# Fitting a minibinder to a Campylobacter hydrolase

How does a small protein cover a greasy surface while satisfying the polar groups around it? This site on a Campylobacter hydrolase mixes leucines, isoleucines and aromatic rings on helices and strands with lysines, aspartate and asparagines in the surrounding loops. All structures and outcomes here are computed by a model, not measured.

The target sequence: MKNIIVYIHGKGGSAQEAAHFQPLFADSDVLGFDYEARTPREAKEEFVPFFEPILKSRKSVTIVANSIGAFFAMHALQGMEIKKAYFISPIVNMQILIEKVMSQARVSEDELRDMGELDTGSGEKLSWKYLCYAREHPICWTAPTHILYGKKDGLTSFETICEFANQIKATLTVMKNGEHRFHTFFR

The starting binder, 69 residues long: MFDFFEFLKSSSPESVFLILQIIYLIVKDLNNDGDDPDFKFKLSDEELKKVLKSFEEFLDFFFDDDFFD

Backbone model:
Amino acid sequence: MKNIIVYIHGKGGSAQEAAHFQPLFADSDVLGFDYEARTPREAKEEFVPFFEPILKSRKSVTIVANSIGAFFAMHALQGMEIKKAYFISPIVNMQILIEKVMSQARVSEDELRDMGELDTGSGEKLSWKYLCYAREHPICWTAPTHILYGKKDGLTSFETICEFANQIKATLTVMKNGEHRFHTFFR
Amino acid sequence: MFDFFEFLKSSSPESVFLILQIIYLIVKDLNNDGDDPDFKFKLSDEELKKVLKSFEEFLDFFFDDDFFD
């Protein structure tokens, strides 16, 4: 049985991104995971059938996950035997993120509940069901984890990532000038 | 033989930063020597150190004196 590294892309990404670092590894299989899930419930439906056969057939499974992909992986794969996780700019508290987007868009909780879903003027989508689900399903993650976090991340505050890393006993590496997606460089 | 710099030139800037972050995080974790490595880089330890140094110097140029401090 061979070790495997599974790459879990962020929003707008794809399994093709794994091709960028696949050639760097001498003795491990590297597999990108294409998923279409947009909610944690959908992620559980896609991730579990993908990972279960891998976990049964492989000596160990390591995951590398970016942004929302890390959140989905933690939700869907909690309790599974993941040997090690490497998270790049992970989303770790979806409730806080959704509430932040609501505040920026000046959307009240009552308004979101009544509408069910809202497109914000900034292109972000809000969902009442997603917020309720996030509140009811806090992340419970126990695999050995190392997080790379940019201190200029606009989605996840330093307080939030530090609290989460402490809670799950993850190693945290902080990039003083790191951003979530570096979009300011590619304008 | 793998040529890291030619690899970077063939990728989009967004992909380059993601790949560099992934490499940095994994190599940093392996250098802490806490556990058995589950995988092996094709690059030597010396080549990996040069990649990490080049990455940190590149970021320091773009942001300020110290990207990681």

Each design is compared with the reference, the best design so far, which is initially the starting binder.

## The central helix and its flanking loops

What does Q21E do in the binder's second, central helix? The score is essentially unchanged, and the reference stays. Glutamine lies against the target's Ile88, Leu148, Met175 and Phe182. Glutamate keeps the first two and trades the others for a hydrogen bond to the target's His183, apparently an even exchange.

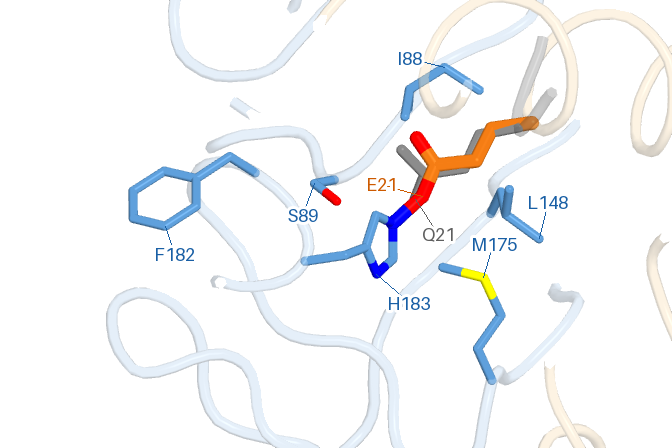
Q21E near the target's Ile88, Leu148 and His183, with the old side chain gray, the new one orange and target residues blue. In every panel, a dashed line is a polar contact in that particular model; the description keeps to bonds found in a majority of the models.

How does I22L+F62G+F67L fare? It is a poorer predicted binder and is dropped. In the central helix, Leu22 keeps the target's Phe21 and Val64 but misses Ile88. In the binder's tail, Leu67 only grazes the target's Val174, whereas phenylalanine made backbone hydrogen bonds with Lys176 and Asn177. Position 62 has no lasting contact either way, though glycine may loosen its helix. Any of these could contribute.

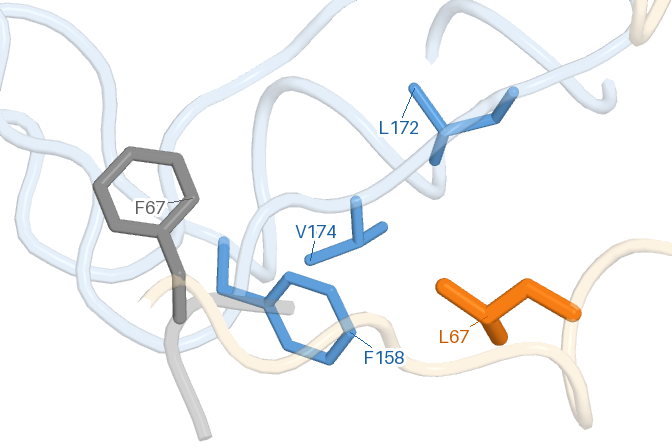
F67L near the target's Phe158, Leu172 and Val174, with the old binder laid onto the new pose.

What about F39V, in the loop after the central helix? The score holds level, so the mutation is not kept. Valine retains the contacts with the target's Ile5 and Phe25 and adds Thr62, suggesting that a small hydrophobic side chain is enough.

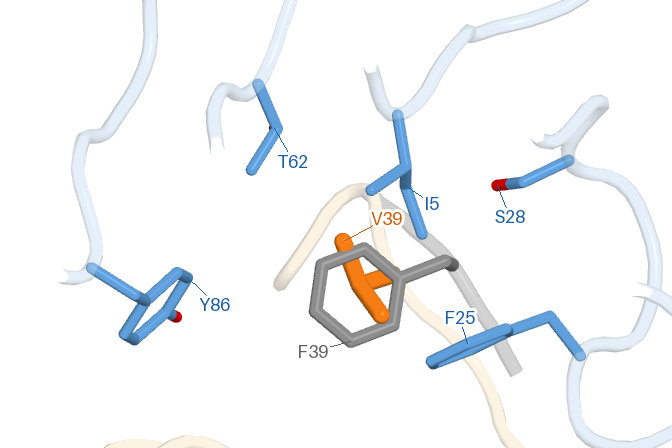
F39V beside the target's Ile5, Phe25 and Thr62.

What happens with S11K+S15Y+F39V+K42R? The modelled interface improves, and this becomes the reference. Both binder serines merely brushed the target's His20. Now Lys11 hydrogen-bonds to it, while Tyr15 rests against it and Glu17. The binder's Arg42 preserves a backbone hydrogen bond to the target's Leu24. Longer side chains reaching His20 are a plausible explanation, especially as F39V alone was neutral, but their effect is not isolated.

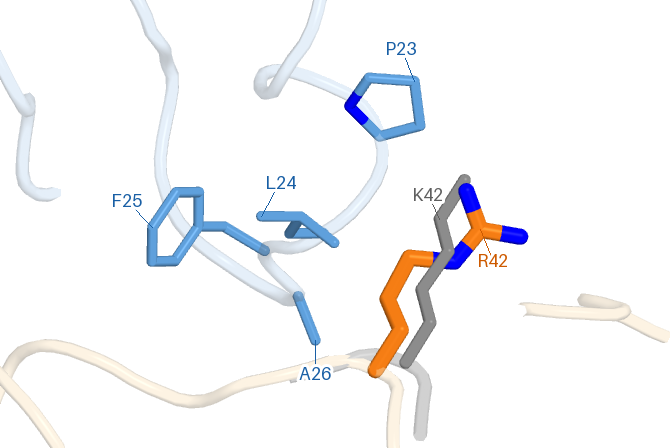
K42R alongside the target's Pro23, Leu24, Phe25 and Ala26.

Where does F2Y+Y15N+Y24R+L43Q lead? It is far inferior by the score and is discarded. The model cannot place the binder reliably. In the reference, the binder's Phe2 touches the target's Pro23, Tyr15 covers the target's His20, and Tyr24 lies on the target's Leu148 and Thr173, while the binder's Leu43 is peripheral. Every replacement is more polar, so lost hydrophobic packing is a reasonable suspect.

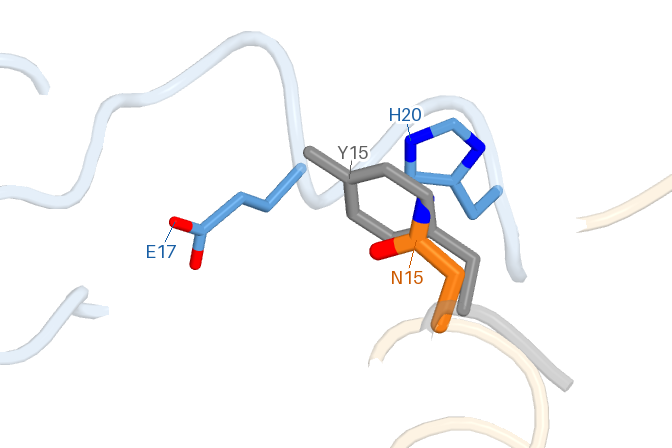
Y15N with the target's Glu17 and His20.

## The charged rim and the third helix

How does the target respond to K40E? The modelled interface deteriorates, so lysine stays. This binder loop position keeps its backbone hydrogen bond to the target's Ala26, but glutamate puts a negative charge near the target's Asp27. Repulsion probably contributes.

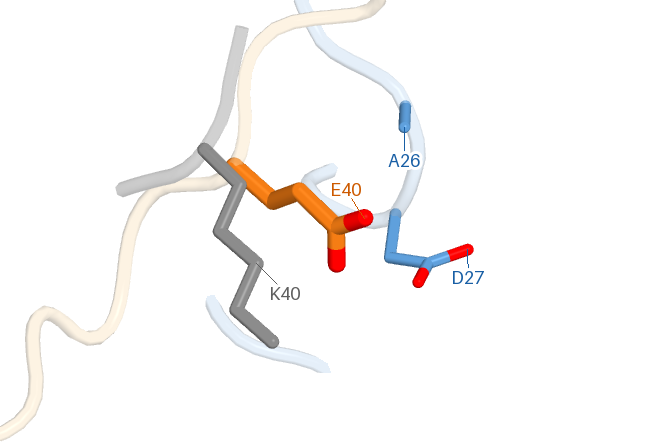
K40E next to the target's Ala26 and Asp27.

And D36N, in the same loop? This design is superior by the score and takes over as the reference. Aspartate had no stable contact, and asparagine only skims the target's Thr62, Lys83, Lys84 and Tyr86. Removing the charge is favored, but such light contacts do not explain why.

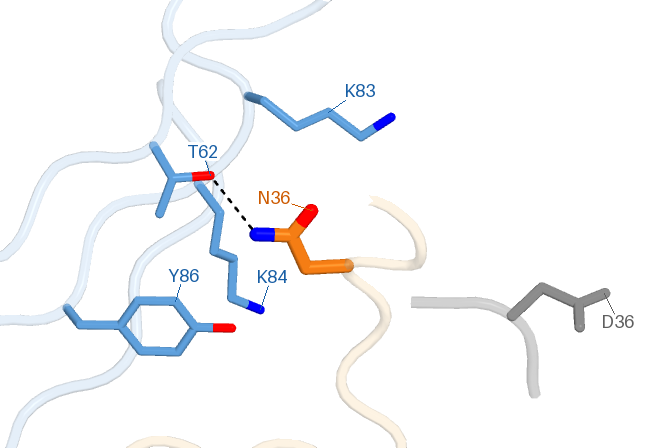
D36N near the target's Thr62, Lys83, Lys84 and Tyr86, with the old binder laid onto the new pose.

What does F63R do in the binder's third helix? It makes no real difference to the score and is left out. Phenylalanine sits against the target's Asn177 and Phe182, whereas arginine just grazes Lys176 and Asn177. The ring's packing seems dispensable.

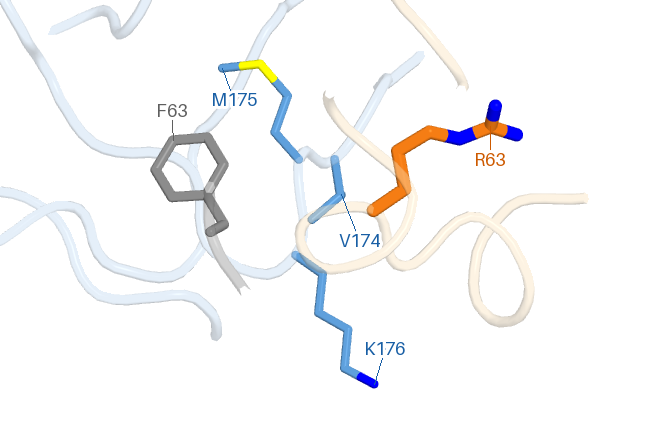
F63R near the target's Val174, Met175 and Lys176, with the old binder laid onto the new pose.

What comes of D29E+D38G+F41N+F63Y? It is a much poorer predicted binder and is rejected. No dependable pose emerges. In the reference, the binder's Asp29 pairs with the target's Lys84 and hydrogen-bonds to Tyr86. The binder's Asp38 pairs with the target's Lys59 and Lys83, and its Phe41 covers the target's Leu24 and Phe25. Lengthening one acid, removing another and making a hydrophobic contact polar could each disturb this rim. Position 63, which tolerated arginine, is a less likely cause.

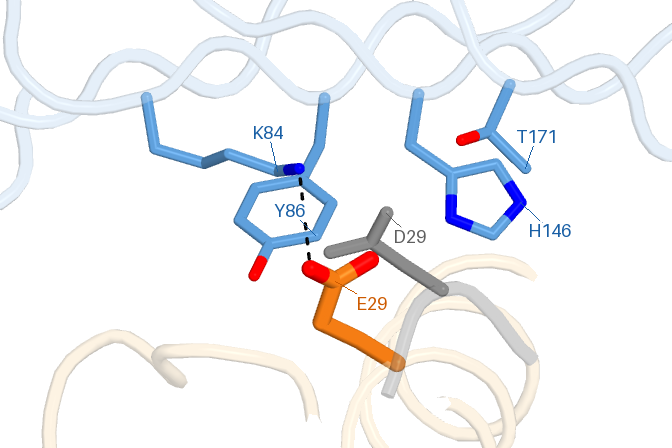
D29E with the target's Lys84, Tyr86, His146 and Thr171.

Does K40F change the picture? It is expected to hurt binding, and the reference stands. The backbone hydrogen bond to the target's Ala26 survives again. Since both an acid and a neutral ring fall short, the binder's lysine probably offers a useful positive charge near the target's Asp27.

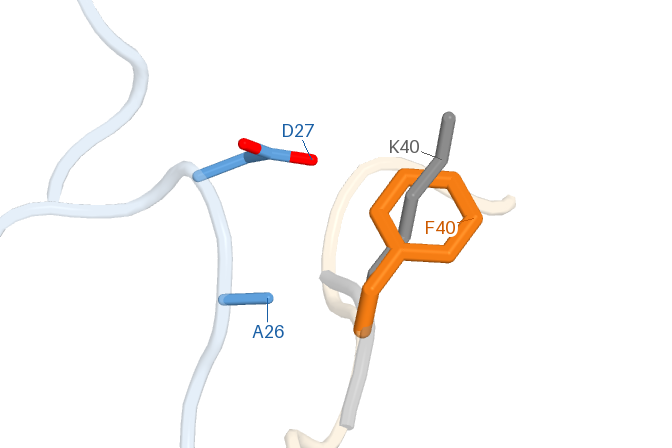
K40F beside the target's Ala26 and Asp27.

## Along the central helix

Does the isomer swap L18I matter? The modelled interface deteriorates, so leucine is retained. The binder's Leu18 touches the target's Phe21, while isoleucine makes no persistent contact. Branching closer to the backbone may leave it poorly shaped to reach the ring.

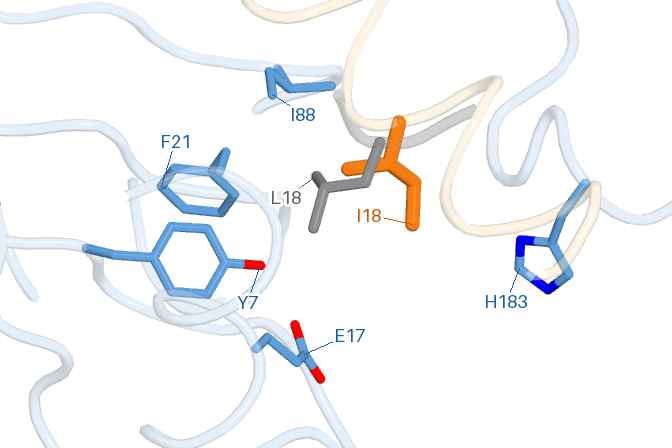
L18I amid the target's Tyr7, Phe21 and Ile88.

What follows from E14K+L25I+D33N? The result is a better predicted binder and the new reference. Binder position 14 goes from touching the target's Phe186 to brushing Phe185. Ile25 exchanges the target's Ile88 for Phe87 while keeping Tyr86, His146, Ile147 and Leu148. Asn33 hydrogen-bonds to the target's Thr171, where aspartate had no regular partner. Elsewhere, the binder's Asp29 and Asp60 gain hydrogen bonds to the target's His146 and Asn177, respectively. The benefit belongs to the three mutations as a group.

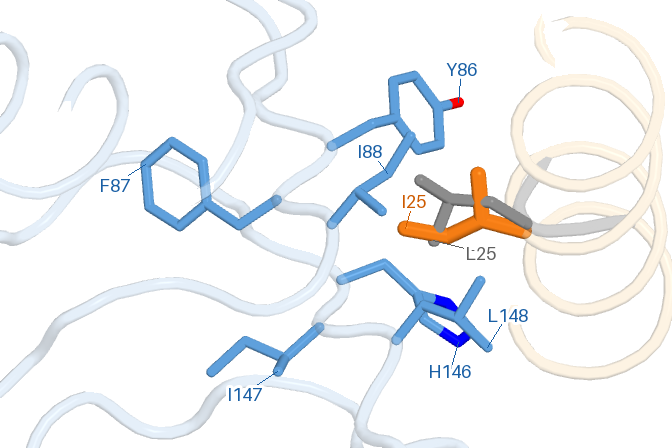
L25I against the target's Tyr86, Phe87, Ile88, His146, Ile147 and Leu148.

## The loop and the ends of the binder

What is the effect of E6R+F41L+F62Y? The score hardly moves, and none is adopted. Binder positions 6 and 62 have no sustained target contact before or after. Leu41 covers the target's Leu24 and Phe25 as phenylalanine did, which probably accounts for its tolerance.

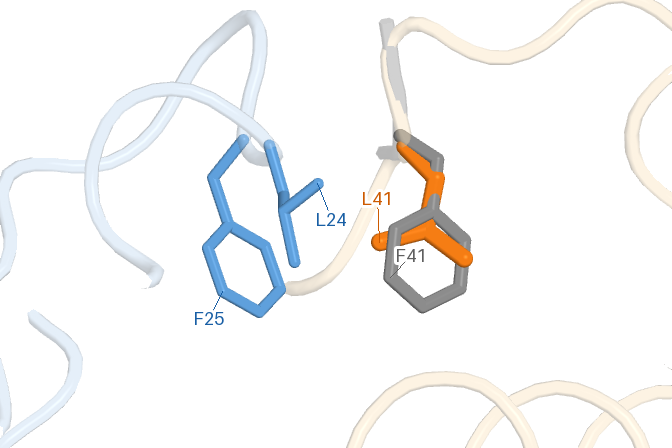
F41L by the target's Leu24 and Phe25.

How about F67R, in the tail? The design ties with the reference and is set aside. Although the binder's Phe67 contacted the target at the start, it no longer does so consistently, and neither does arginine. There appears to be little to lose.

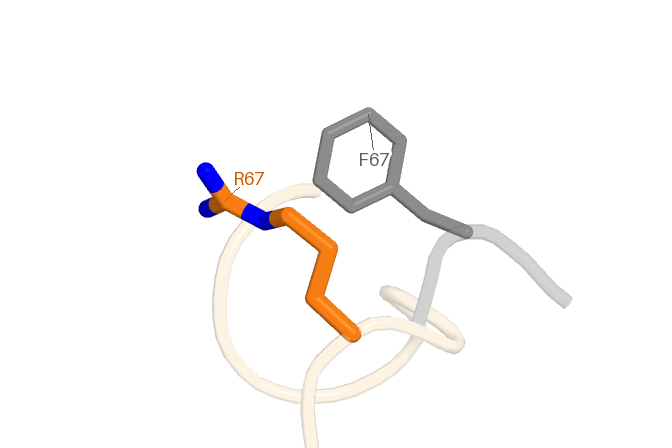
F67R, with no target residue close enough to draw and the old binder laid onto the new pose.

What does F63R do against this reference? The score is again about even, and phenylalanine stays. Its contact with the target's Asn177 disappears with arginine, supporting the idea that this binder position contributes little.

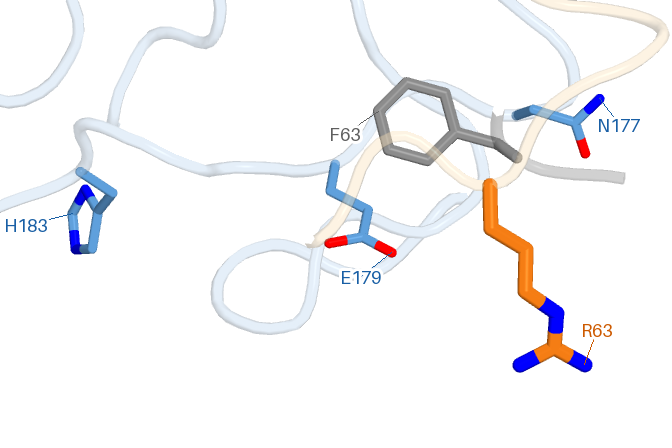
F63R near the target's Asn177, Glu179 and His183.

## Polar contacts and the helix face

How does I23V+D29N+D38S+D60E compare? The modelled interface deteriorates sharply, and the design is dropped. Binder Asn29 still hydrogen-bonds to the target's His146 but loses Lys84 and Tyr86. Ser38 keeps a backbone hydrogen bond to the target's Asn3 but gives up Ser28, Ser60 and the salt bridge to Lys83. Val23 scarcely reaches the target's Leu24, and Glu60 loses the target's Asn177. The missing salt bridges are plausible causes, though all four positions give something up.

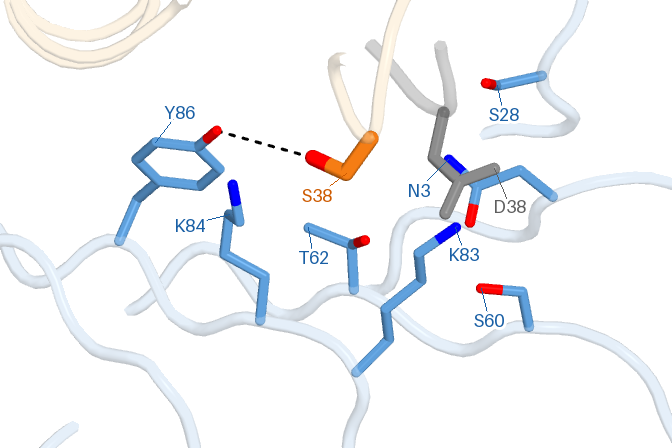
D38S among the target's Asn3, Ser28, Ser60 and Lys83.

What does F41L do alone? It is neutral by the score and is not carried forward. Leucine again packs against the target's Leu24 and Phe25, so this binder position seems to need no aromatic ring.

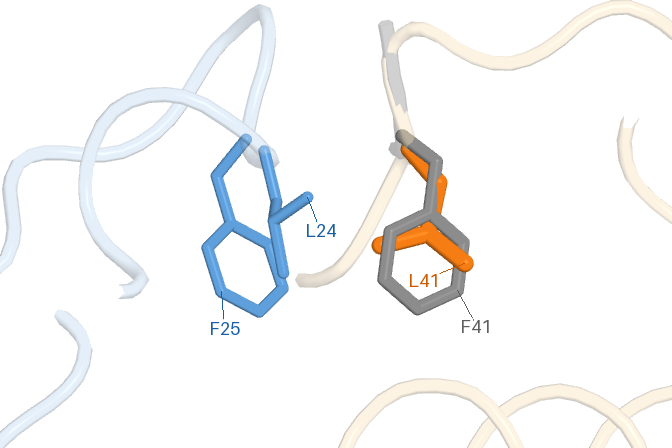
F41L with the target's Leu24 and Phe25.

And F17L+Q21E+S54N? This is a far poorer predicted binder, so the reference remains. The model finds no trustworthy placement. Previously, the binder's Phe17 met the target's Phe182 and its Gln21 lay on the target's Ile88 and Leu148, while binder Ser54 had no steady partner. Shrinking the ring and adding charge nearby might be too much together. Q21E alone was neutral in the starting binder, so it cannot simply be blamed.

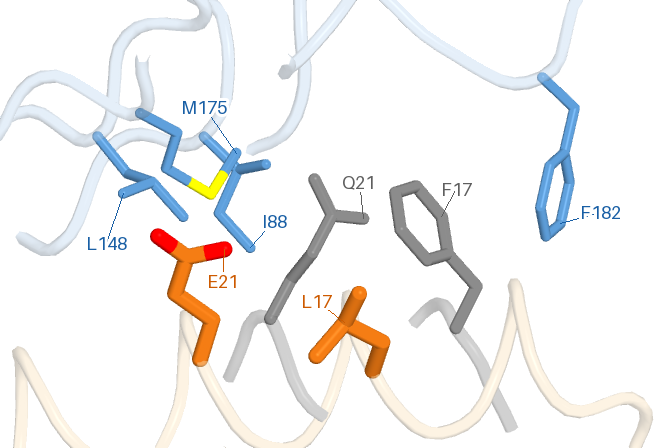
Q21E and F17L near the target's Ile88, Leu148, Met175 and Phe182, with the variant laid onto the earlier design's pose.

## What the target wants

The best design combines S11K+S15Y+F39V+K42R, D36N and E14K+L25I+D33N. It is far superior to the start by the score, and its interface is predicted with confidence.

Its sequence: MFDFFEFLKSKSPKYVFLILQIIYIIVKDLNNNGDNPDVKFRLSDEELKKVLKSFEEFLDFFFDDDFFD

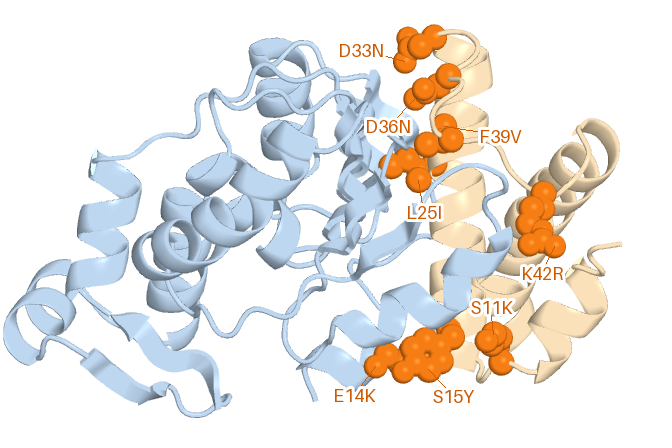
The final complex, with the target pale blue, the binder pale orange and side chains that differ from the start as orange spheres.

The predictions favor a hydrophobic face on the binder's central helix. Leu18, Ile19 and Ile22 gather around the target's Phe21, while binder Tyr24, Ile25 and Ile26 cover the strands bearing the target's Tyr86 and Leu148. Shape counts, with leucine preferred over isoleucine at 18. Binder Lys11 and Tyr15 reach the target's His20, although their support comes from combined mutations.

At the rim, the predictions favor complementary charges: binder Asp29 for the target's Lys84, Asp38 for its Lys83, and Lys40, which forms a salt bridge with the target's Asp27 in the final model. Asparagine is preferred over aspartate at binder position 36, and possibly at 33. The binder's loop also holds the target's Leu24 and Ala26 through backbone hydrogen bonds, while positions 39 and 41 accept smaller hydrophobic side chains. Positions 63 and 67 tolerate arginine.

The changes to avoid, by these predictions, are glutamate or phenylalanine at binder position 40, combinations that alter both Asp29 and Asp38, and combinations that shrink hydrophobic contacts or make them polar.